The target is an HMA domain-containing protein from Pentapetalae.

Target sequence: MANVVELKVGLHCDECIKKILRAIKKIEDIETYDIDKQLSKVTVTGNVTTEEVIKVIHKVGKQASNWGQQEPSADNCYSYSV

Starting antibody Fv, numbered sequentially along each chain: VH: EVQLVESGGGLVQPGGSLRLSCAASGFTIRTNEMSWVRQAPGKGLEWVANIYPPVGVTYYLDSLKGRFTISRDNAKNSLYLQMNSLRAEDTAVYYCARQPHPGKNEPGPWGQGTLVTVSS VL: DIQMTQSPSSLSASVGDRVTITCRASQGVDDDLAWYQQKPGKAPKLLLYAADRLGSGVPSRFSGSGSGTDFTLTISSLQPEDFATYYCQQSYSTPETFGQGTKVEIK

Modelled complex:
């Protein structure tokens, strides 16, 4: 039941990374997670789906897409716009 | 059994450097959020630094940036704290800790601590 | 930075008493709050996380409540092994600050 979810998420600044960390830490069925700042990549393993992880990331005001897809748009470090 | 064992504390002069080590057993440091927390004699707990898995994104107490560096060696399953330009106010017991994960009912282990004394 | 203020700073109580300790955050921290117990010369031990969830092996006499800025730790019937110092810690934002501690002493 463990899945590997790989997402593209804007990780340009510390505030963006803090938001993602807060979101990921709220997911109860995660086994592991990884944040790659240079690749703008978030990896999550556990009893989770891509949809569930994207939903949680959206809740903190960040956009996410499957790894290898288009870069998320409207993402910025101040999170005052979408 | 899950254990954390700190080492490397001791007496050091102001301006000196010291490297603390934290050996983990029973779990993999690479996949866990790890912290250093300190406690000055007779005082409360103070968060020092975090390292997040597995790439190793780090955060520090602002007053310690540039002087302290948290790091790890995944092959040795060990966490480190490099402390430079030490000052008397850095005197404390230093604990390494695994941070609790929201989806688990386990207490995170803390080490027993290692004492750092900064004194002339 | 988010300041965590515990109340009271110390208290004296008897075995069997109900004990309540509060923790107030200077800004909202959702439920990203943990409680730790520390005995002299020992490392802190996790009691509660996510404001109200018990750590593994923690007796059910410990309970937590609150969200946002105001949190409580309750010990429903104080036992001899519960005389210790208790700390809250927020993990909502960096730095992940602790309260100043509450010492629970035997009366």
């Amino acid at each position: 039941m463990a899945n590997v979810v790989e997402l593209k998420v804007g990780l340009h600044c510390d505030e963006c990374i803090k938001k993602i960390l807060r979101a990921i830490k709220k997911i109860e069925d995660i086994e592991t997670y990884d944040i790659d700042k240079q690749l703008s990549k978030v990896t999550v393993t556990g009893n989770v789906t891509t949809e569930e992880v994207i939903k949680v990331i959206h809740k903190v005001g960040k956009q996410a897409s499957n790894w290898g897809q288009q870069e998320p748009s409207a993402d910025n470090c101040y999170s005052y716009s979408v | 059994e899950v254990q954390l064992v700190e080492s490397g504390g001791g007496l050091v002069q102001p301006g000196g450097s010291l490297r603390l080590s934290c050996a983990a057993s029973g779990f993999t440091i690479r996949t866990n959020e790890m912290s250093w927390v300190r406690q000055a004699p007779g005082k409360g707990l103070e968060w020092v630094a975090n390292i997040y898995p597995p790439v190793g994104v780090t955060y520090y107490l602002d007053s310690l940036k540039g002087r302290f560096t948290i790091s790890r060696d995944n092959a040795k399953n060990s966490l480190y704290l490099q402390m430079n330009s030490l000052r008397a106010e850095d005197t404390a017991v230093y604990y390494c800790a695994r941070q609790p994960h929201p989806g688990k009912n386990e207490p995170g282990p803390w080490g027993q601590g290692t004492l750092v004394t900064v004194s002339s | 930075d988010i300041q965590m203020t515990q109340s009271p700073s110390s208290l004296s109580a008897s075995v069997g008493d109900r004990v309540t300790i509060t923790c107030r955050a200077s800004q909202g921290v959702d439920d990203d709050l943990a409680w730790y117990q520390q005995k002299p010369g020992k490392a802190p031990k996790l009691l509660l996380y996510a404001a109200d969830r018990l750590g593994s092996g923690v007796p059910s006499r410990f309970s937590g409540s609150g969200s946002g800025t105001d949190f409580t730790l309750t010990i429903s019937s104080l036992q001899p092994e519960d005389f210790a110092t208790y700390y809250c810690q927020q993990s909502y934002s960096t730095p992940e600050t602790f309260g100043q501690g509450t010492k629970v002493e035997i009366k």

None of these binders has been made or tested, so every structure and outcome here is computed rather than measured.

## Light-chain P95E

We begin in CDR-L3, changing light-chain P95 to glutamate. The starting design has no reliable pose, so we can't say what the proline touches. In predicted binding, the P95E variant far outperforms the start, and it becomes the running best.

Yet E95 makes no lasting contact with the target. Removing proline may let the loop settle differently, or the negative charge may suit the target's lysines and arginines from a distance.

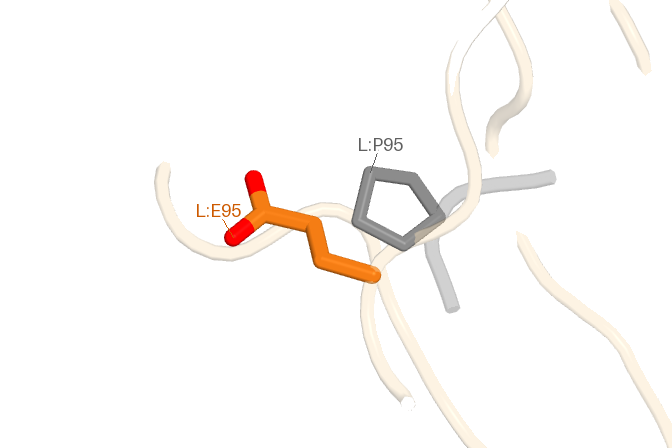
Light-chain P95E, with the old side chain gray and the new one orange; target residues, blue in these close-ups, are too distant to appear here. Each close-up shows one of several predicted models, with close polar atoms joined by dashes; some don't hold up in repeat predictions, and the text doesn't count them.

## Heavy-chain P53F

Now to CDR-H2, where heavy-chain P53 rests against target Y33. Relative to the running best, P53F makes the predicted interaction weaker.

The phenylalanine still meets Y33, but light-chain Y92 loses its backbone hydrogen bond to target R22. Perhaps the larger ring shifts how the whole antibody sits.

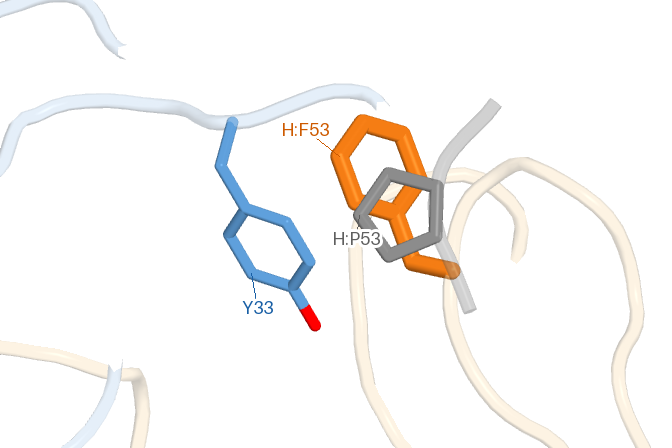
Heavy-chain P53F with target Y33.

## Light-chain S93A

Light-chain S93, in CDR-L3, only grazes target K18. What if we remove its hydroxyl? Of the two, the running best and the S93A variant, neither is predicted to be the better binder.

Alanine grazes K18 too, so the hydroxyl seems to contribute little. We keep the serine.

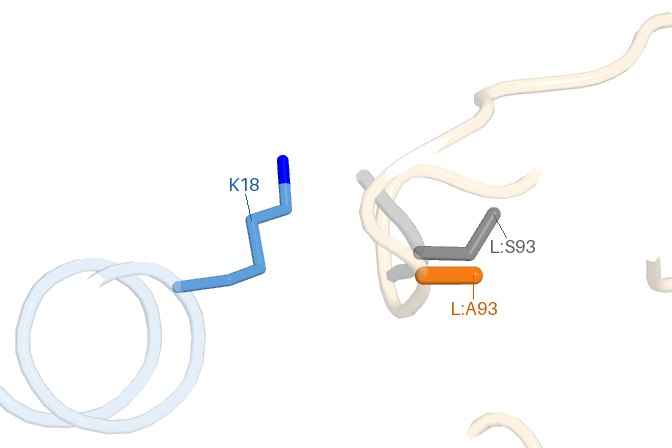
Light-chain S93A with target K18.

## Light-chain T94Y

Next door, light-chain T94 lies against E15 and K18 on a target helix, and it changes to tyrosine. Taken alone, the T94Y variant is expected to bind far less tightly than the running best.

No dependable pose emerges. A plausible reading is that the ring cannot fit where threonine sits.

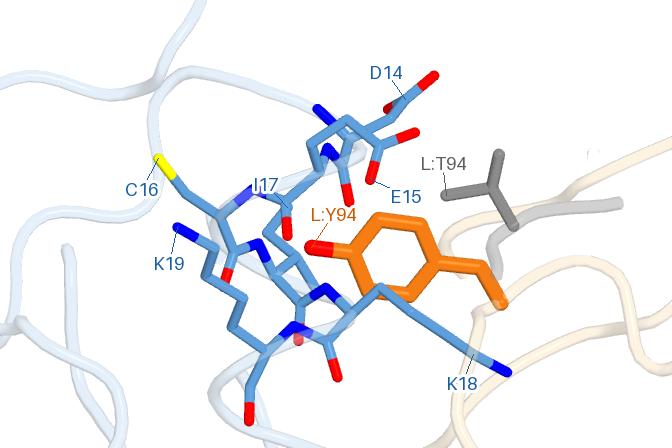
Light-chain T94Y, laid onto the earlier design's pose, with target residues D14 through K19.

## Heavy-chain H101F

In CDR-H3, heavy-chain H101 contacts target I30 and Y33, and we try phenylalanine. The H101F variant's predicted binding underperforms the running best.

F101 additionally reaches target K25 and E31. Heavy-chain E33 gains a hydrogen bond to target Y33, and heavy-chain P53 pairs its backbone with target I35. But heavy-chain Y59 lets go of target K18, and light-chain D32 loses its salt bridge to target K26. The ring may win its local contacts by displacing others.

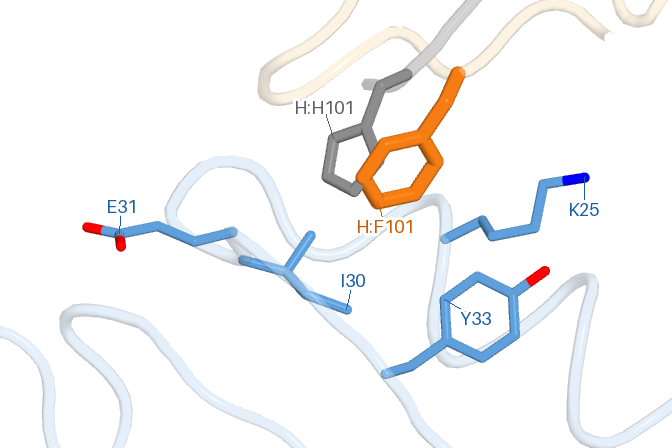
Heavy-chain H101F with target K25, I30, E31 and Y33.

## Heavy-chain Y59K

Heavy-chain Y59, in CDR-H2, lies across target D14 and K18 and hydrogen-bonds to their backbone. Relative to the running best, Y59K makes the modelled interaction far weaker.

The variant has no convincing pose. Lysine gives up the ring and hydroxyl while bringing positive charge near K18, and any of these could be costly.

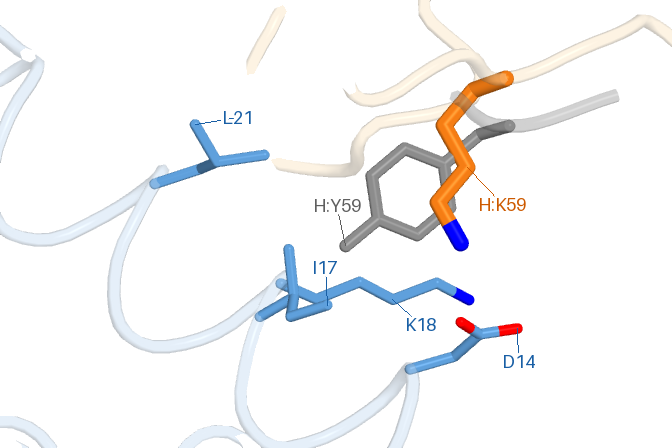
Heavy-chain Y59K with target D14, I17, K18 and L21.

## Light-chain T94D

We return to light-chain T94, against target E15 and K18, this time with aspartate. Of the running best and the T94D variant, the better predicted binder is the running best.

D94 only skims target D14, E15 and K18. The target's acids may repel it despite the nearby lysine. Together with the tyrosine result, this suggests a position for something small and uncharged.

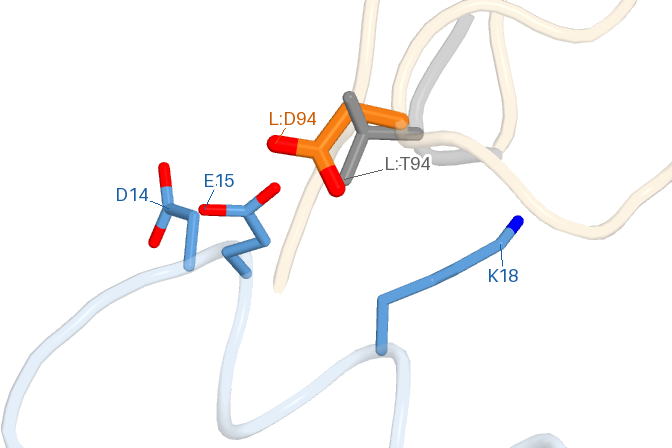
Light-chain T94D with target D14, E15 and K18.

## Light-chain S93N

Light-chain S93, with its faint contact to target K18, now changes to asparagine. On its own, the S93N variant is expected to bind less tightly than the running best.

N93 has no persistent target contact. Heavy-chain Y52 loses its hydrogen bond to target K18, and heavy-chain Y59 loses those to the target backbone. New bonds, from heavy-chain Y59 to target D14 and from the light-chain S91 backbone to target K25, apparently don't compensate.

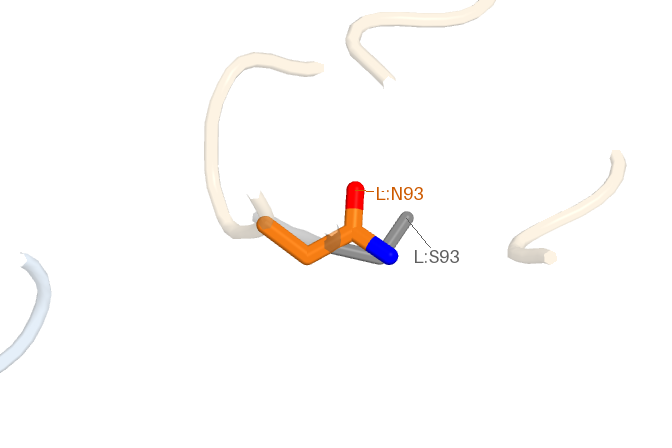
Light-chain S93N, with the old binder laid onto the new pose and no target residue near enough to show.

## Light-chain S93Y

At that same serine, at the edge of target K18, we try tyrosine. The S93Y variant's computed binding falls far short of the running best.

No trustworthy pose remains. So alanine is tolerated, asparagine is worse, and tyrosine is much worse. The trend follows size, suggesting there is little room here.

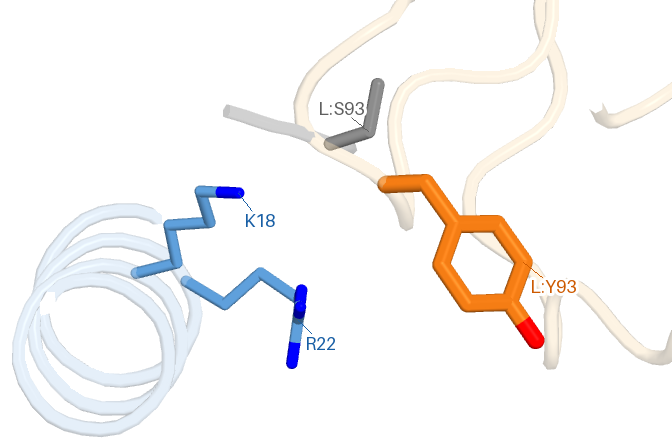
Light-chain S93Y with target K18 and R22.

## Heavy-chain G103H

Heavy-chain G103, in CDR-H3, brushes I27, E28 and I30 in a target loop. Relative to the running best, G103H makes the predicted interaction neither stronger nor weaker.

Histidine settles against E28, while light-chain R53 loses its salt bridge to that same glutamate. The effects may simply cancel, and glycine stays.

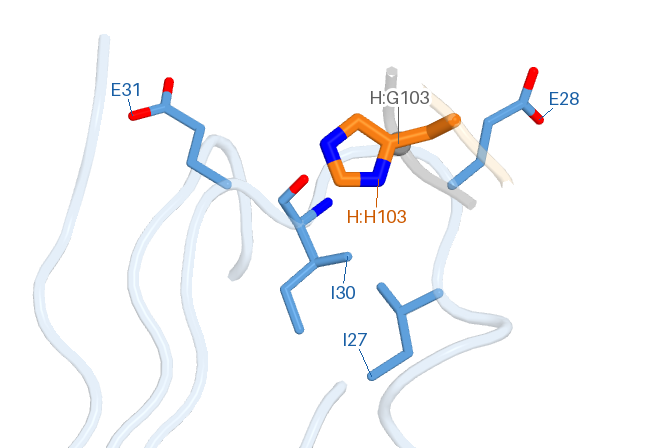
Heavy-chain G103H with target I27, E28, I30 and E31.

## Heavy-chain H101L

Back at heavy-chain H101, against target I30 and Y33, the change is to leucine. Of the running best and the H101L variant, the better predicted binder is the variant, so we carry it forward.

Leucine keeps those neighbors and adds target K25. As with phenylalanine, heavy-chain E33 bonds to target Y33 and heavy-chain P53 to the backbone of target I35. Heavy-chain K104 also meets target E31. This time the contacts with target K18 and K26 survive, probably because a smaller, more flexible side chain fills this hydrophobic patch without crowding it.

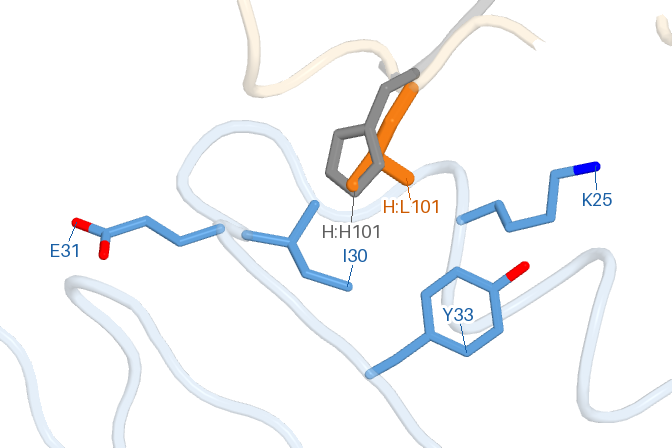
Heavy-chain H101L with target K25, I30, E31 and Y33.

## Heavy-chain E33G

In CDR-H1, heavy-chain E33 forms a salt bridge with target K25 and a hydrogen bond with target Y33. Taken alone, the E33G variant is expected to bind less tightly than the running best.

Glycine scarcely reaches Y33, and heavy-chain Y52 and Y59 lose their hydrogen bonds to target K18, though heavy-chain T31 gains contact with target T32. The glutamate likely helps position its neighbors as well as pairing charges.

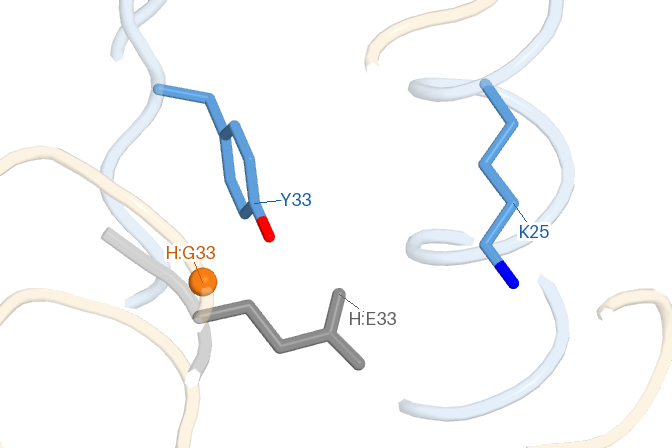
Heavy-chain E33G with target K25 and Y33.

## Light-chain D32L

Light-chain D32, in CDR-L1, makes salt bridges with target R22 and K26, and it changes to leucine. The D32L variant's predicted binding underperforms the running best.

Leucine leans on target K25 instead, and again heavy-chain Y52 and Y59 lose their hydrogen bonds to target K18. Fresh contacts elsewhere, such as light-chain D30 against target K26, seem a poor substitute for an acid facing this positive helix.

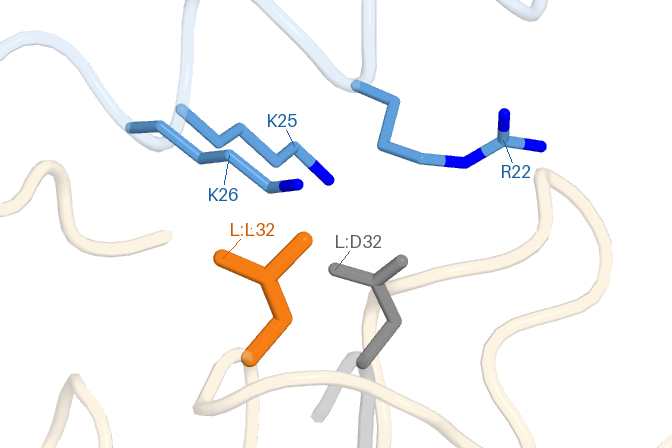
Light-chain D32L with target R22, K25 and K26.

## Heavy-chain Y52M

Heavy-chain Y52, in CDR-H2, hydrogen-bonds to target K18 and nestles against target L21 and Y33. Relative to the running best, Y52M makes the modelled interaction weaker.

Methionine retains only L21. It is hydrophobic, but this spot appears to call for tyrosine's broad ring and polar tip.

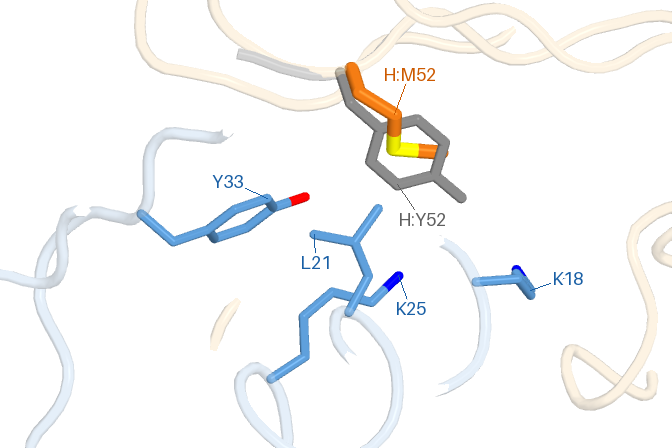
Heavy-chain Y52M with target K18, L21, K25 and Y33.

## Light-chain S91G

Light-chain S91, in CDR-L3, hydrogen-bonds to target K18 through its own backbone, and we try glycine. Between the running best and the S91G variant, the better predicted binder is the running best.

That bond survives, but heavy-chain Y59 loses its bond to the K18 backbone, and light-chain D32 its salt bridge to target K26. Glycine may loosen a loop that supports those contacts.

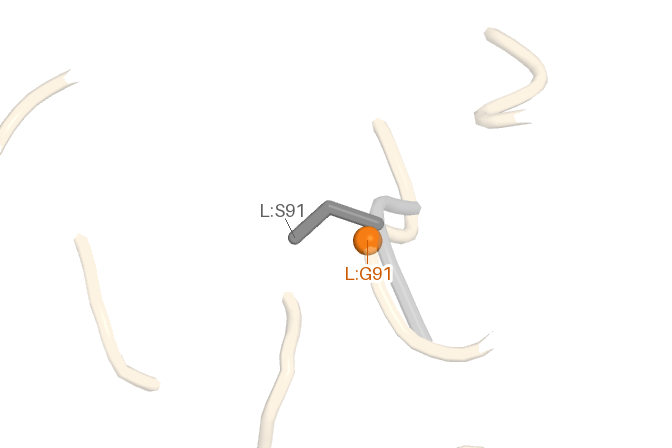
Light-chain S91G, with no target residue close enough to draw.

## Heavy-chain G108V

Heavy-chain G108, late in CDR-H3, has no regular contact with the target. By itself, the G108V variant is expected to bind more tightly than the running best, and it takes over.

Valine stays off the target too. However, heavy-chain P102 now meets target K26, heavy-chain G103 pairs its backbone with that of target K25, and heavy-chain T31 reaches target T32. Heavy-chain E33 gives up its hydrogen bond to target Y33. Valine may restrict the loop to a better-fitting shape.

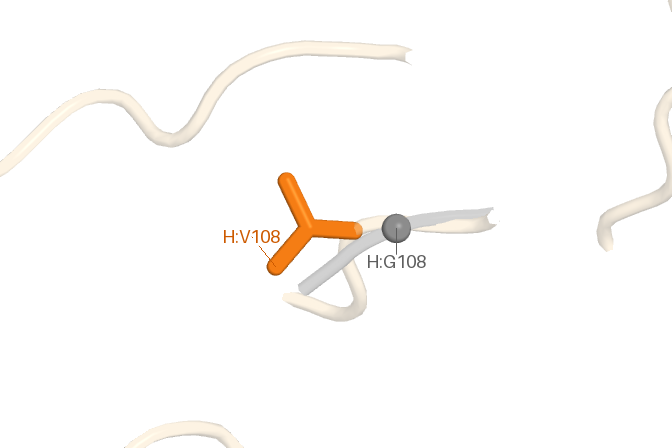
Heavy-chain G108V, with no target residue within drawing range.

## Heavy-chain N50I

Heavy-chain N50, in CDR-H2, has only a glancing contact with target K18, and it changes to isoleucine. The N50I variant's predicted binding falls far below the running best.

Isoleucine makes no sustained target contact. Heavy-chain E33 gains contacts with target K25 and Y33, but heavy-chain Y59 comes away from target K18, and heavy-chain P102 from target K26. A branched, nonpolar group may upset the arrangement around K18, though the contacts don't fully explain so large a drop.

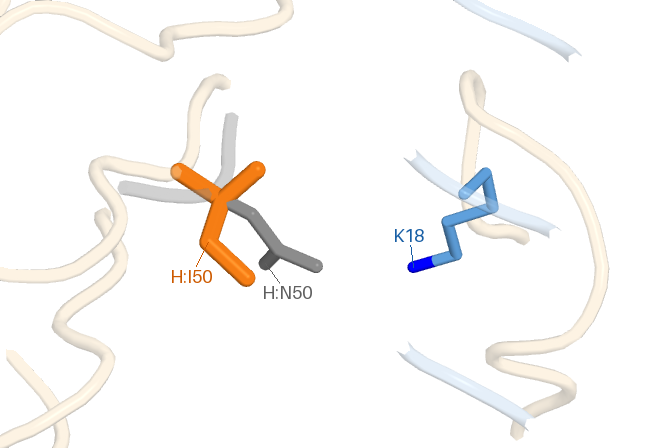
Heavy-chain N50I with target K18.

## Heavy-chain V55A

Heavy-chain V55, also in CDR-H2, makes no consistent contact with the target. Relative to the running best, V55A makes the predicted interaction stronger, and we keep it.

Alanine stays clear of the target as well, and light-chain T94 loses contact with target E15. The contacts don't explain this gain.

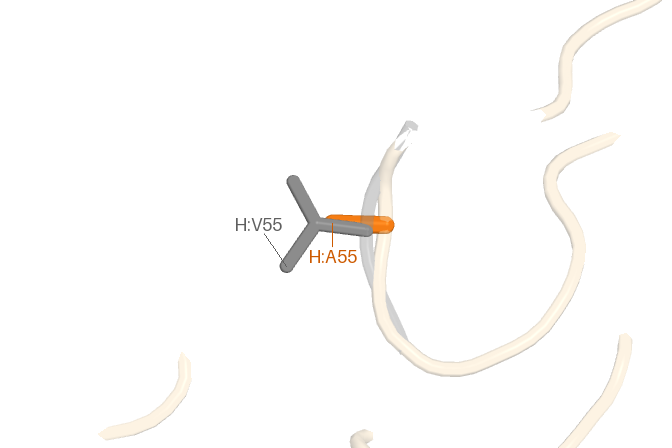
Heavy-chain V55A, with no target residue nearby to show.

## The overall best and what this target wants

The best design carries light-chain P95E with heavy-chain H101L, G108V and V55A. It is predicted to bind far better than the start, with a confidently modelled interface.

Final sequence: VH: EVQLVESGGGLVQPGGSLRLSCAASGFTIRTNEMSWVRQAPGKGLEWVANIYPPAGVTYYLDSLKGRFTISRDNAKNSLYLQMNSLRAEDTAVYYCARQPLPGKNEPVPWGQGTLVTVSS VL: DIQMTQSPSSLSASVGDRVTITCRASQGVDDDLAWYQQKPGKAPKLLLYAADRLGSGVPSRFSGSGSGTDFTLTISSLQPEDFATYYCQQSYSTEETFGQGTKVEIK

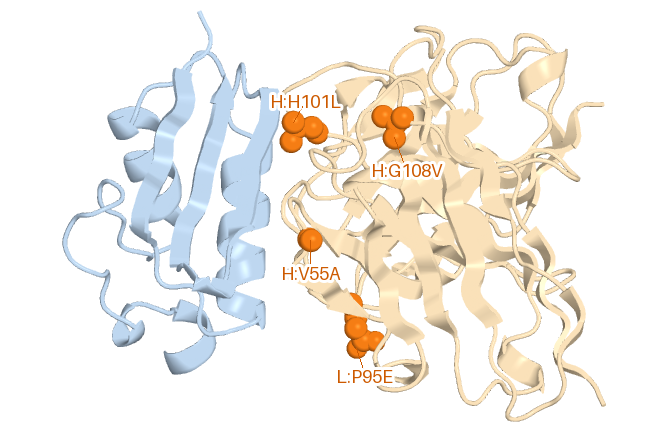
The whole final complex, target pale blue and binder pale orange, with side chains that differ from the start as orange spheres.

So what do the predictions favor? First, acids facing the target's positive helix: light-chain E96 at target K18, light-chain D32 at target R22 and K26, light-chain D31 at target K26, and heavy-chain E33 at target K25. Of these, only D32 and E33 were varied, and both replacements lower predicted binding. Opposite target E28 and D34, the charges reverse, with light-chain R53 and heavy-chain R30.

Second, they favor tyrosines at heavy-chain 52 and 59, combining packing with hydrogen bonds around target K18. Many weaker variants lose some of those bonds. Around target Y33, they favor leucine at heavy-chain 101 and proline at heavy-chain 53, with phenylalanine worse at either.

Third, they favor small, uncharged residues at light-chain 93 and 94, serine at light-chain 91 and asparagine at heavy-chain 50. Avoid bulk at 93 and 94, an acid at 94, lysine at heavy-chain 59, and nonpolar replacements for the salt-bridging acids.

And look beyond the contact surface. Glutamate at light-chain 95, valine at heavy-chain 108 and alanine at heavy-chain 55 each improve predicted binding without holding the target themselves.